# Nanobody variants against RraB

The target is the ribonuclease E inhibitor RraB from Pyxidicoccus: MSGKAGSDSTPAVVAEALALRELLQSTANPSTPHCFQHYLYFPSRDVGTAVAQQLQARGFTVESRLGADGVNWLVLASHHLPLEPRIVEAARSSLEQLAREHGGEYDGWEAAPVTE

The starting nanobody, numbered sequentially along its chain, is: QVQLVESGGGLVQAGGSLRLSCAASGRTSSIYNMGWFRQAPGKEREFVAAIRWSGGSTYYADSVKGRFTISRDNAKNTVYLQMNSLKPEDTAVYYCAAASLFKPIRSPRAYDYWGQGTQVTVSS

Predicted starting complex, target first:
């Protein structure tokens, strides 16, 4: 049962659940895996590059570049997930932790159906 | 569908202040992030400031930190950008943007809805 996530319904958990519900309602292919792009930001190119290499080794497709704020380094990591709340939450939580461990920040995800 | 209307742009002398407003209407219950971007002639659109609707965390481009403040009025579905200590390099068209649902906050590609823009001109 879980009308809430843990004892403190964090804004990210609630917002993510709403986003998945909306995506399930609007996508042409709700039963297929989706390509999730995760946005991670780091305080330097060196740190961002090291994390990008780690994520590539874990099977993510990764882009690495200066972020839109002109200061922080963006690591954009993509992989395929089903539109299942617990699976998406686990992926987000893992990447949030990875970002924090390297002095960075997880900024969110976008998703689109996998194309051939 | 979300519509965004900016207001508050204009001409101001360097060192002055200006306050931009952006009112959201339509399907506003799904707004997750709102922010401001700007584009000067001949340059790419750049991130200025944004706020996560839930929790209220704020984010700023380095070039505006300490001078600009983003805030919101949840009852009016409106965000404000208070711009102090304005410089000529702040001259640009300022765009309000909103992202529905869980989305990254600092990337323009993550924003689904955009206003038509309001001109800010800072004279020396």
């Amino acid at each position: 049962m879980s009308g809430k996530a843990g004892s403190d319904s964090t804004p990210a958990v609630v917002a993510e659940a709403l986003a998945l519900r909306e995506l399930l309602q609007s996508t042409a292919n709700p039963s297929t895996p989706h390509c999730f792009q995760h946005y991670l930001y780091f305080p330097s190119r060196d740190v961002g590059t090291a994390v990008a290499q780690q994520l590539q080794a874990r099977g993510f497709t990764v882009e690495s570049r200066l972020g839109a704020d002109g200061v922080n380094w963006l690591v954009l990591a993509s992989h395929h997930l089903p539109l299942e709340p617990r699976i998406v939450e686990a992926a987000r939580s893992s990447l949030e932790q990875l970002a924090r461990e390297h002095g960075g920040e997880y900024d969110g995800w976008e998703a689109a159906p996998v194309t051939e | 569908q979300v519509q965004l209307v900016e207001s508050g742009g204009g001409l101001v002398q360097a060192g002055g202040s200006l306050r931009l407003s952006c009112a959201a209407s339509g399907r506003t219950s799904s707004i997750y992030n709102m922010g401001w971007f700007r584009q000067a002639p001949g340059k790419e659109r750049e991130f200025v400031a944004a706020i996560r609707w839930s929790g209220g965390s704020t984010y700023y481009a380095d070039s505006v930190k300490g001078r600009f403040t983003i805030s919101r009025d949840n009852a009016k579905n409106t965000v404000y950008l208070q711009m102090n200590s304005l410089k000529p390099e702040d001259t640009a068209v300022y765009y309000c943007a909103a992202a529905s649902l869980f989305k990254p906050i600092r990337s323009p590609r993550a924003y689904d809805y955009w206003g038509q823009g309001t001109q800010v001109t800072v004279s020396s």

All structures and binding outcomes here are computed predictions, and none has been measured.

## 1. I105F

Does I105F help or hurt?

Result: It hurts predicted binding. In the nanobody's CDR3, I105 rests against target D107 and hydrogen-bonds to it through the backbone. With phenylalanine, no reliable pose emerges; the larger ring may disturb that close approach.

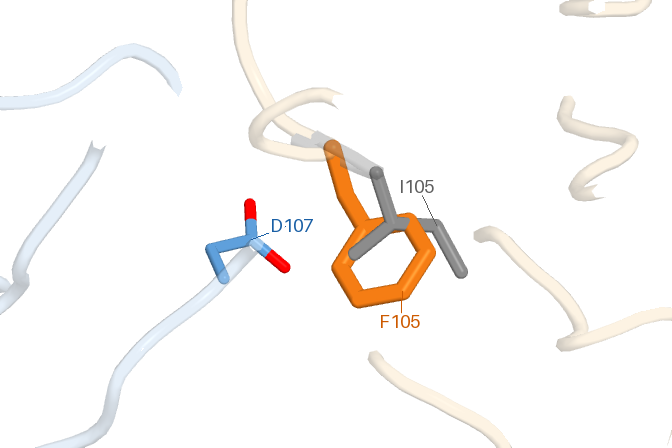
I105F laid onto the parent pose near target D107, with the old side chain gray, the new one orange and target residues blue. In every panel, a dashed line is a polar contact in that particular model; the text goes by what most predictions agree on, which may be fewer bonds.

## 2. P104Y

Should we prioritize P104Y when choosing which binders to make?

Result: No, predicted binding falls sharply. CDR3's P104 nestles against target strand residues Y39, D107, G108, W109 and E110. The tyrosine variant cannot be placed with confidence, perhaps because a bulky ring does not fit where compact proline sits.

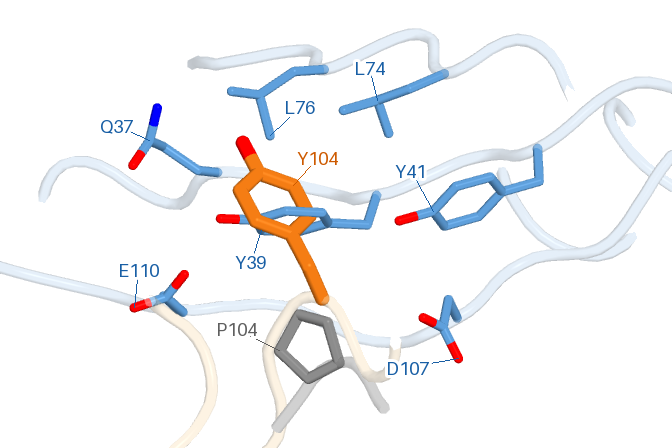
P104Y laid onto the parent pose, with target Y39, Y41, D107 and E110 among the residues drawn.

## 3. F102V

Suppose someone swaps in F102V. Is that an upgrade?

Result: No, a large predicted downgrade. CDR3's F102 bridges the target's helix (A12, A15, E16) and strand (Y106, G108, W109), and also touches target R92. Valine yields no dependable pose, and probably cannot cover the same surface.

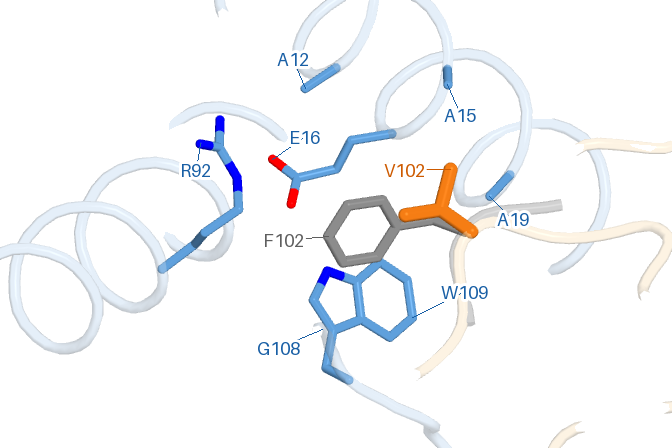
F102V with target A12, A15, E16, R92 and W109.

## 4. F102S

Does F102S help or hurt?

Result: It hurts in the prediction, though less than valine does. Serine also removes the ring between the target's helix and strand, and the pose is again uncertain. The contacts do not explain why its penalty is smaller.

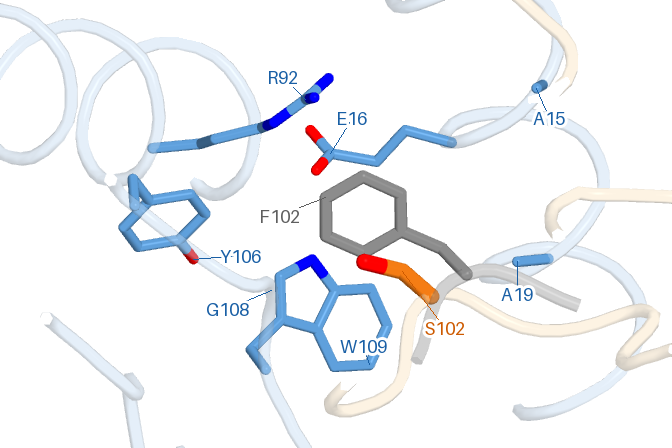
F102S with target A15, E16, Y106 and W109.

## 5. S107T

Does S107T deserve priority?

Result: Yes, predicted binding rises. Serine and threonine both lean on target Y39 from CDR3, and the added methyl group may make the fit snugger. Elsewhere, nanobody D62 gains contact with target G70, while nanobody P104 loses target G108. S107T enters the parent sequence.

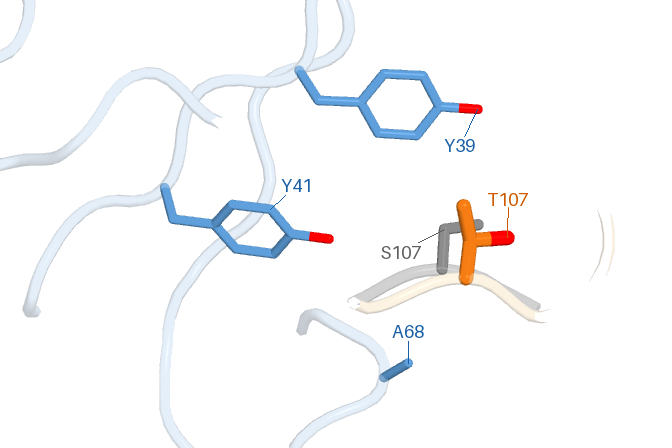
S107T with target Y39, Y41 and A68.

## 6. R109I

Would swapping in R109I be an upgrade?

Result: No, a predicted downgrade. In the parent sequence, CDR3's R109 hydrogen-bonds to target Q37 and Y39 and forms a salt bridge with target E110. Isoleucine only grazes the latter two.

Nanobody R52 gains a hydrogen bond to the backbone of target D107, but nanobody D62 and R106 lose packing against target G70 and D69, respectively. Losing arginine's polar network is the likeliest cost.

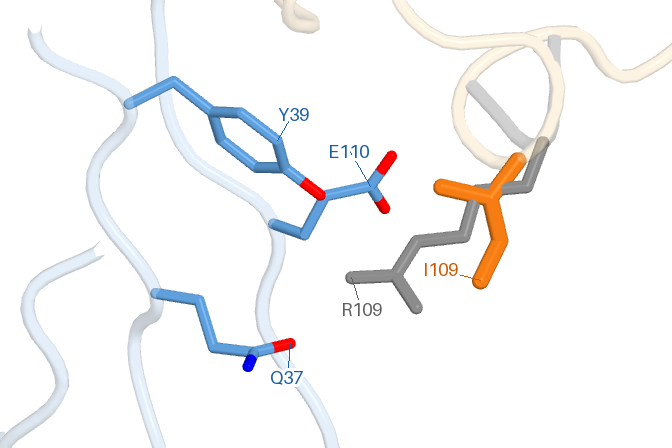
R109I with target Q37, Y39 and E110.

## 7. F102H

Does F102H help or hurt?

Result: It helps predicted binding greatly. Histidine touches fewer residues than phenylalanine, keeping target E16 and W109, but adds a backbone-to-backbone hydrogen bond with that tryptophan.

Its neighbors adjust too. Nanobody W53 and L101 reach target P11, and L101 trades target L18 for A15. Nanobody Y32 leaves target A15, and nanobody D62 leaves target G70. A smaller, polar ring may let the loop settle against the strand while still filling the space beside the helix. F102H joins S107T in the parent sequence.

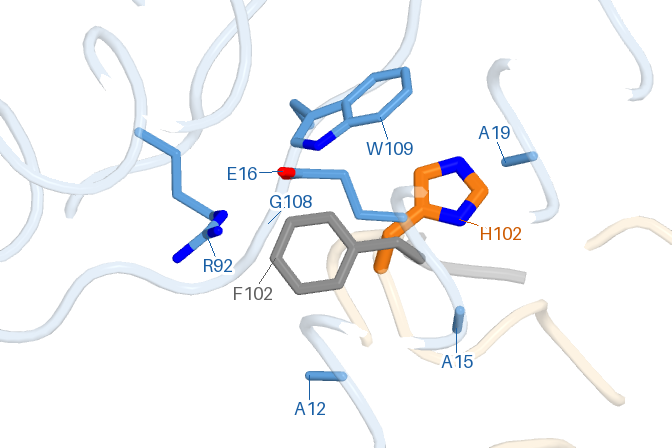
F102H with target A12, A15, E16, G108 and W109.

## 8. L101G

Should L101G be high on our list?

Result: No, predicted binding drops steeply. CDR3's L101 now covers P11, A12 and A15, a nonpolar patch on the target's helix. Glycine gives no trustworthy pose, plausibly because it uncovers that patch and loosens the loop.

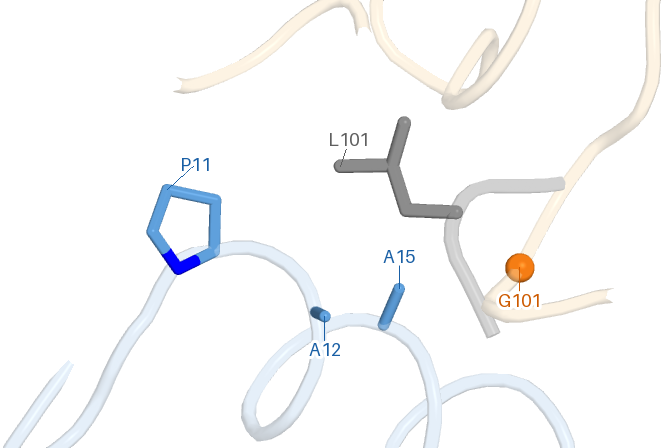
L101G laid onto the parent pose, with target P11, A12 and A15.

## 9. P104L

Suppose we try P104L. Is that an upgrade?

Result: No, a major predicted downgrade. Leucine keeps the position nonpolar, yet proline's seat on target Y39 and D107 through E110 gives way to an uncertain pose. Hydrophobicity alone seems insufficient; proline's shape or its restraint on the backbone may matter.

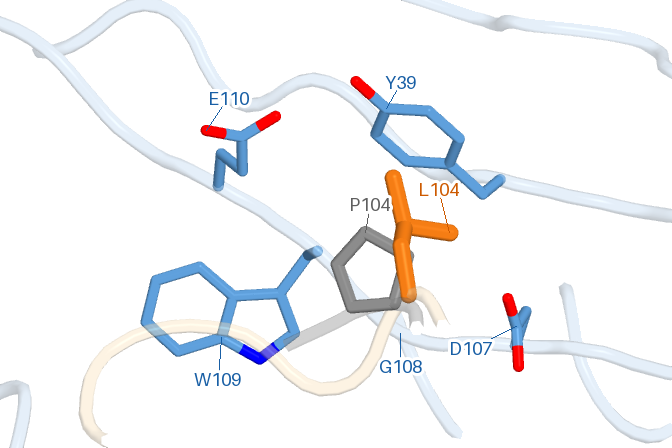
P104L laid onto the parent pose, with target Y39, D107, G108, W109 and E110.

## 10. R106E

Does R106E help or hurt?

Result: It hurts predicted binding badly. CDR3's R106 lies against target Y41 and forms salt bridges with target D69, E105 and D107. The glutamate variant has no well-defined pose. Putting a negative charge among these acids probably turns attraction into repulsion.

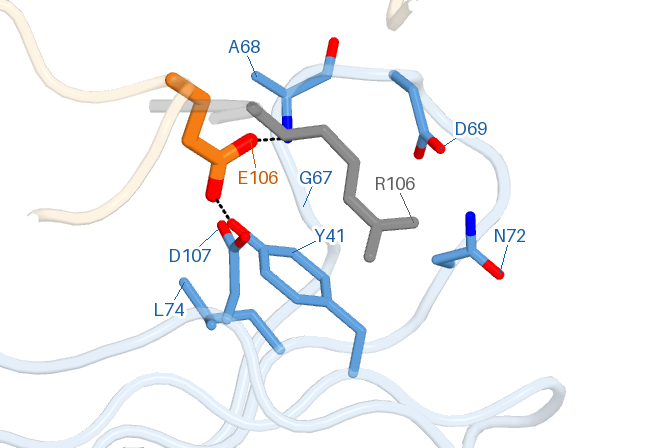
R106E with target Y41, D69, N72 and D107.

## 11. L101K

Is L101K one to prioritize?

Result: No, predicted binding falls a long way. Lysine replaces the leucine on target P11, A12 and A15, and no convincing pose is found. Together with glycine, this suggests that the patch needs nonpolar bulk, which a flexible, charged chain supplies poorly.

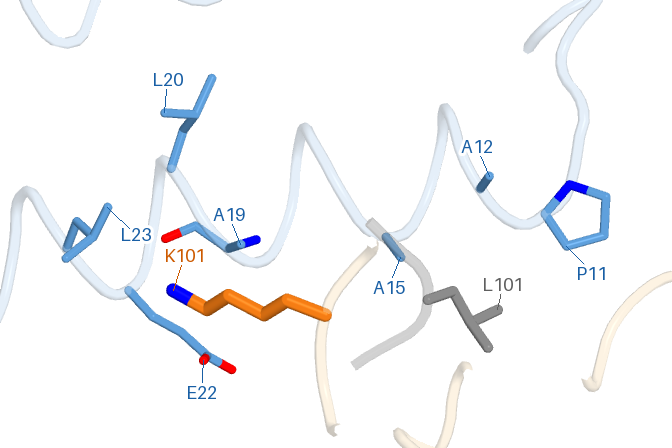
L101K laid onto the parent pose, with target P11, A12, A15 and E22 among the residues drawn.

## 12. H102R

If someone swaps in H102R, is that an upgrade?

Result: No, a large predicted downgrade. Arginine loses histidine's packing and backbone hydrogen bond with target W109. It lies on target A12, A15 and E16 and forms a salt bridge with target E96, but comes close to the like charge of target R92.

The pose shifts: nanobody L101 moves from target P11 and A15 to A19 and E22, nanobody W53 loses target P11, and nanobody Y32 regains target A15. A new salt bridge apparently cannot make up for the fit of a compact ring.

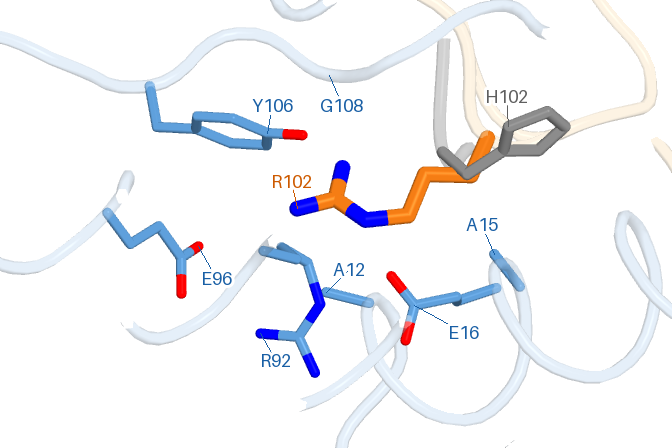
H102R with target A12, A15, E16, R92 and E96.

## 13. P104I

Does P104I help or hurt?

Result: It hurts predicted binding severely. As with leucine, the model finds no secure pose to replace proline's packing on the target strands. Moving the side chain's branch closer to the backbone does not appear to mimic the proline ring.

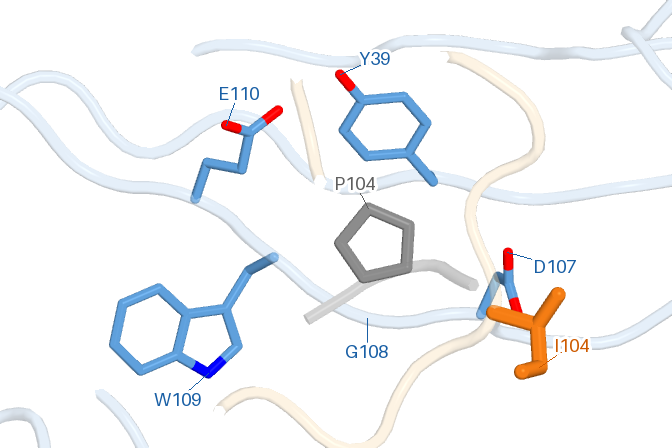
P104I laid onto the parent pose, with target Y39, D107, G108, W109 and E110.

## 14. Y32W

Should we prioritize Y32W?

Result: Yes, predicted binding rises. In the current parent sequence, CDR1's Y32 has no lasting contact with the target, and tryptophan makes none either. The contacts therefore do not explain the gain, although an indirect effect on loop shape is possible. Y32W is carried forward with F102H and S107T.

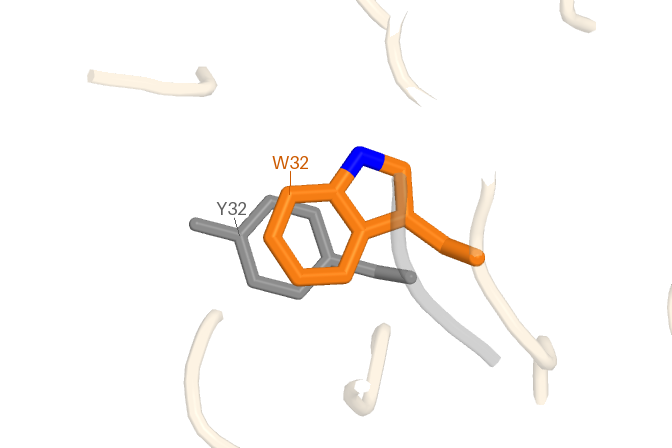
Y32W, with no target residue close enough to be drawn.

## 15. P104E

Would P104E be an upgrade?

Result: No, a steep predicted downgrade. Glutamate leaves the pose unresolved and would bring a negative charge to a site flanked by target D107 and E110. Repulsion may contribute, but the uncharged replacements also fare poorly, so losing proline itself is the simpler explanation.

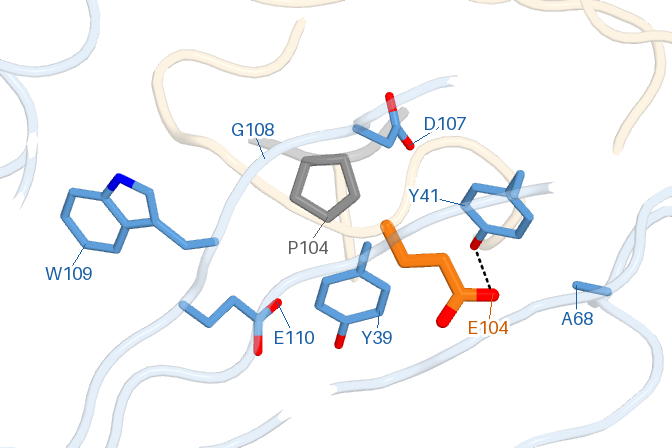
P104E with target Y39, D107, W109 and E110.

## 16. A110L

Does A110L help or hurt?

Result: Neither; predicted binding stays about the same. CDR3's A110 touches target E110, and leucine adds target Y39. Meanwhile, nanobody P104 loses target E110, nanobody T107 loses target Y39, and nanobody R109 loses its hydrogen bond to target Q37. The gain and losses may cancel, and the parent sequence keeps alanine.

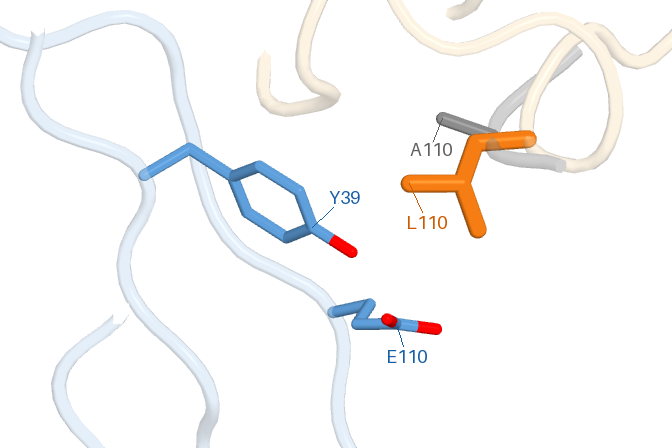
A110L with target Y39 and E110.

## 17. R52Y

Does R52Y belong among the binders we make first?

Result: No, predicted binding falls sharply. From CDR2, R52 forms salt bridges with target E105 and D107. Neutral tyrosine cannot form these, which probably explains why the variant has no reliable pose.

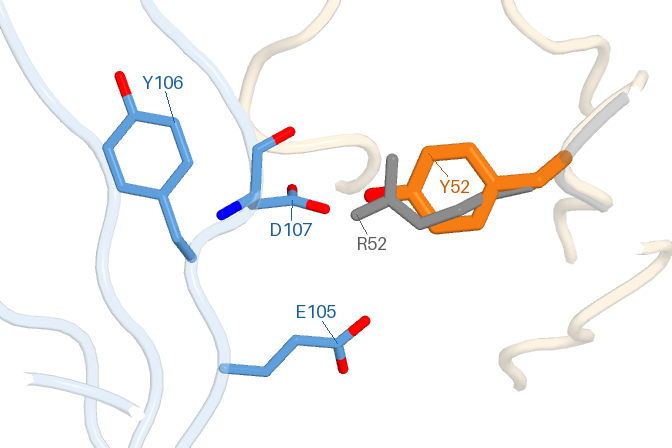
R52Y laid onto the parent pose, with target E105, Y106 and D107.

## What this target wants from a binder

The best design is Y32W/F102H/S107T, with a confidently modelled interface and far better predicted binding than the start.

Its sequence is: QVQLVESGGGLVQAGGSLRLSCAASGRTSSIWNMGWFRQAPGKEREFVAAIRWSGGSTYYADSVKGRFTISRDNAKNTVYLQMNSLKPEDTAVYYCAAASLHKPIRTPRAYDYWGQGTQVTVSS

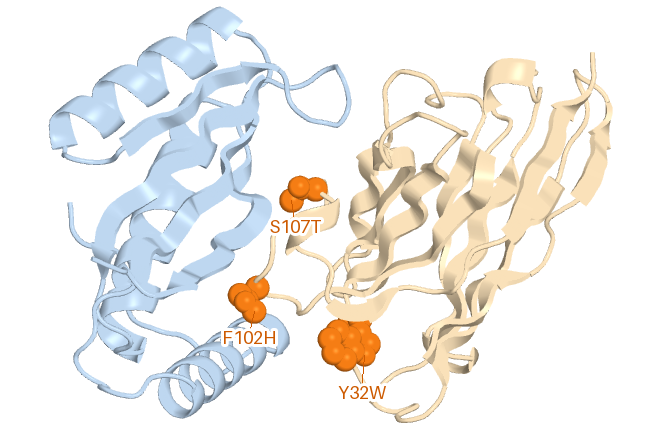
The final complex, with the target pale blue, the nanobody pale orange and the side chains that differ from the start as orange spheres.

The predictions favor positive charge facing the target's acids: nanobody R52 and R106 at target E105 and D107, with R106 also reaching target D69, and nanobody R109 at target E110. Framework residues F47 and D62 and CDR2's Y59 add contacts, though none is varied here.

They also favor a closely fitted CDR3. On the nanobody, that means nonpolar L101 on the target helix, a compact ring at 102 (histidine over phenylalanine), proline at 104 on the strands, isoleucine over phenylalanine at 105, and threonine against target Y39 at 107. Tryptophan at nanobody position 32 is preferred for reasons the contacts leave open, while leucine at 110 brings no clear benefit.

The changes to avoid, by these predictions, are removing or reversing the interface arginines' charge, replacing P104, putting glycine or lysine at 101, and giving up the ring at 102. Extra contacts alone are a poor guide, since a new one can come at the expense of the fit around it.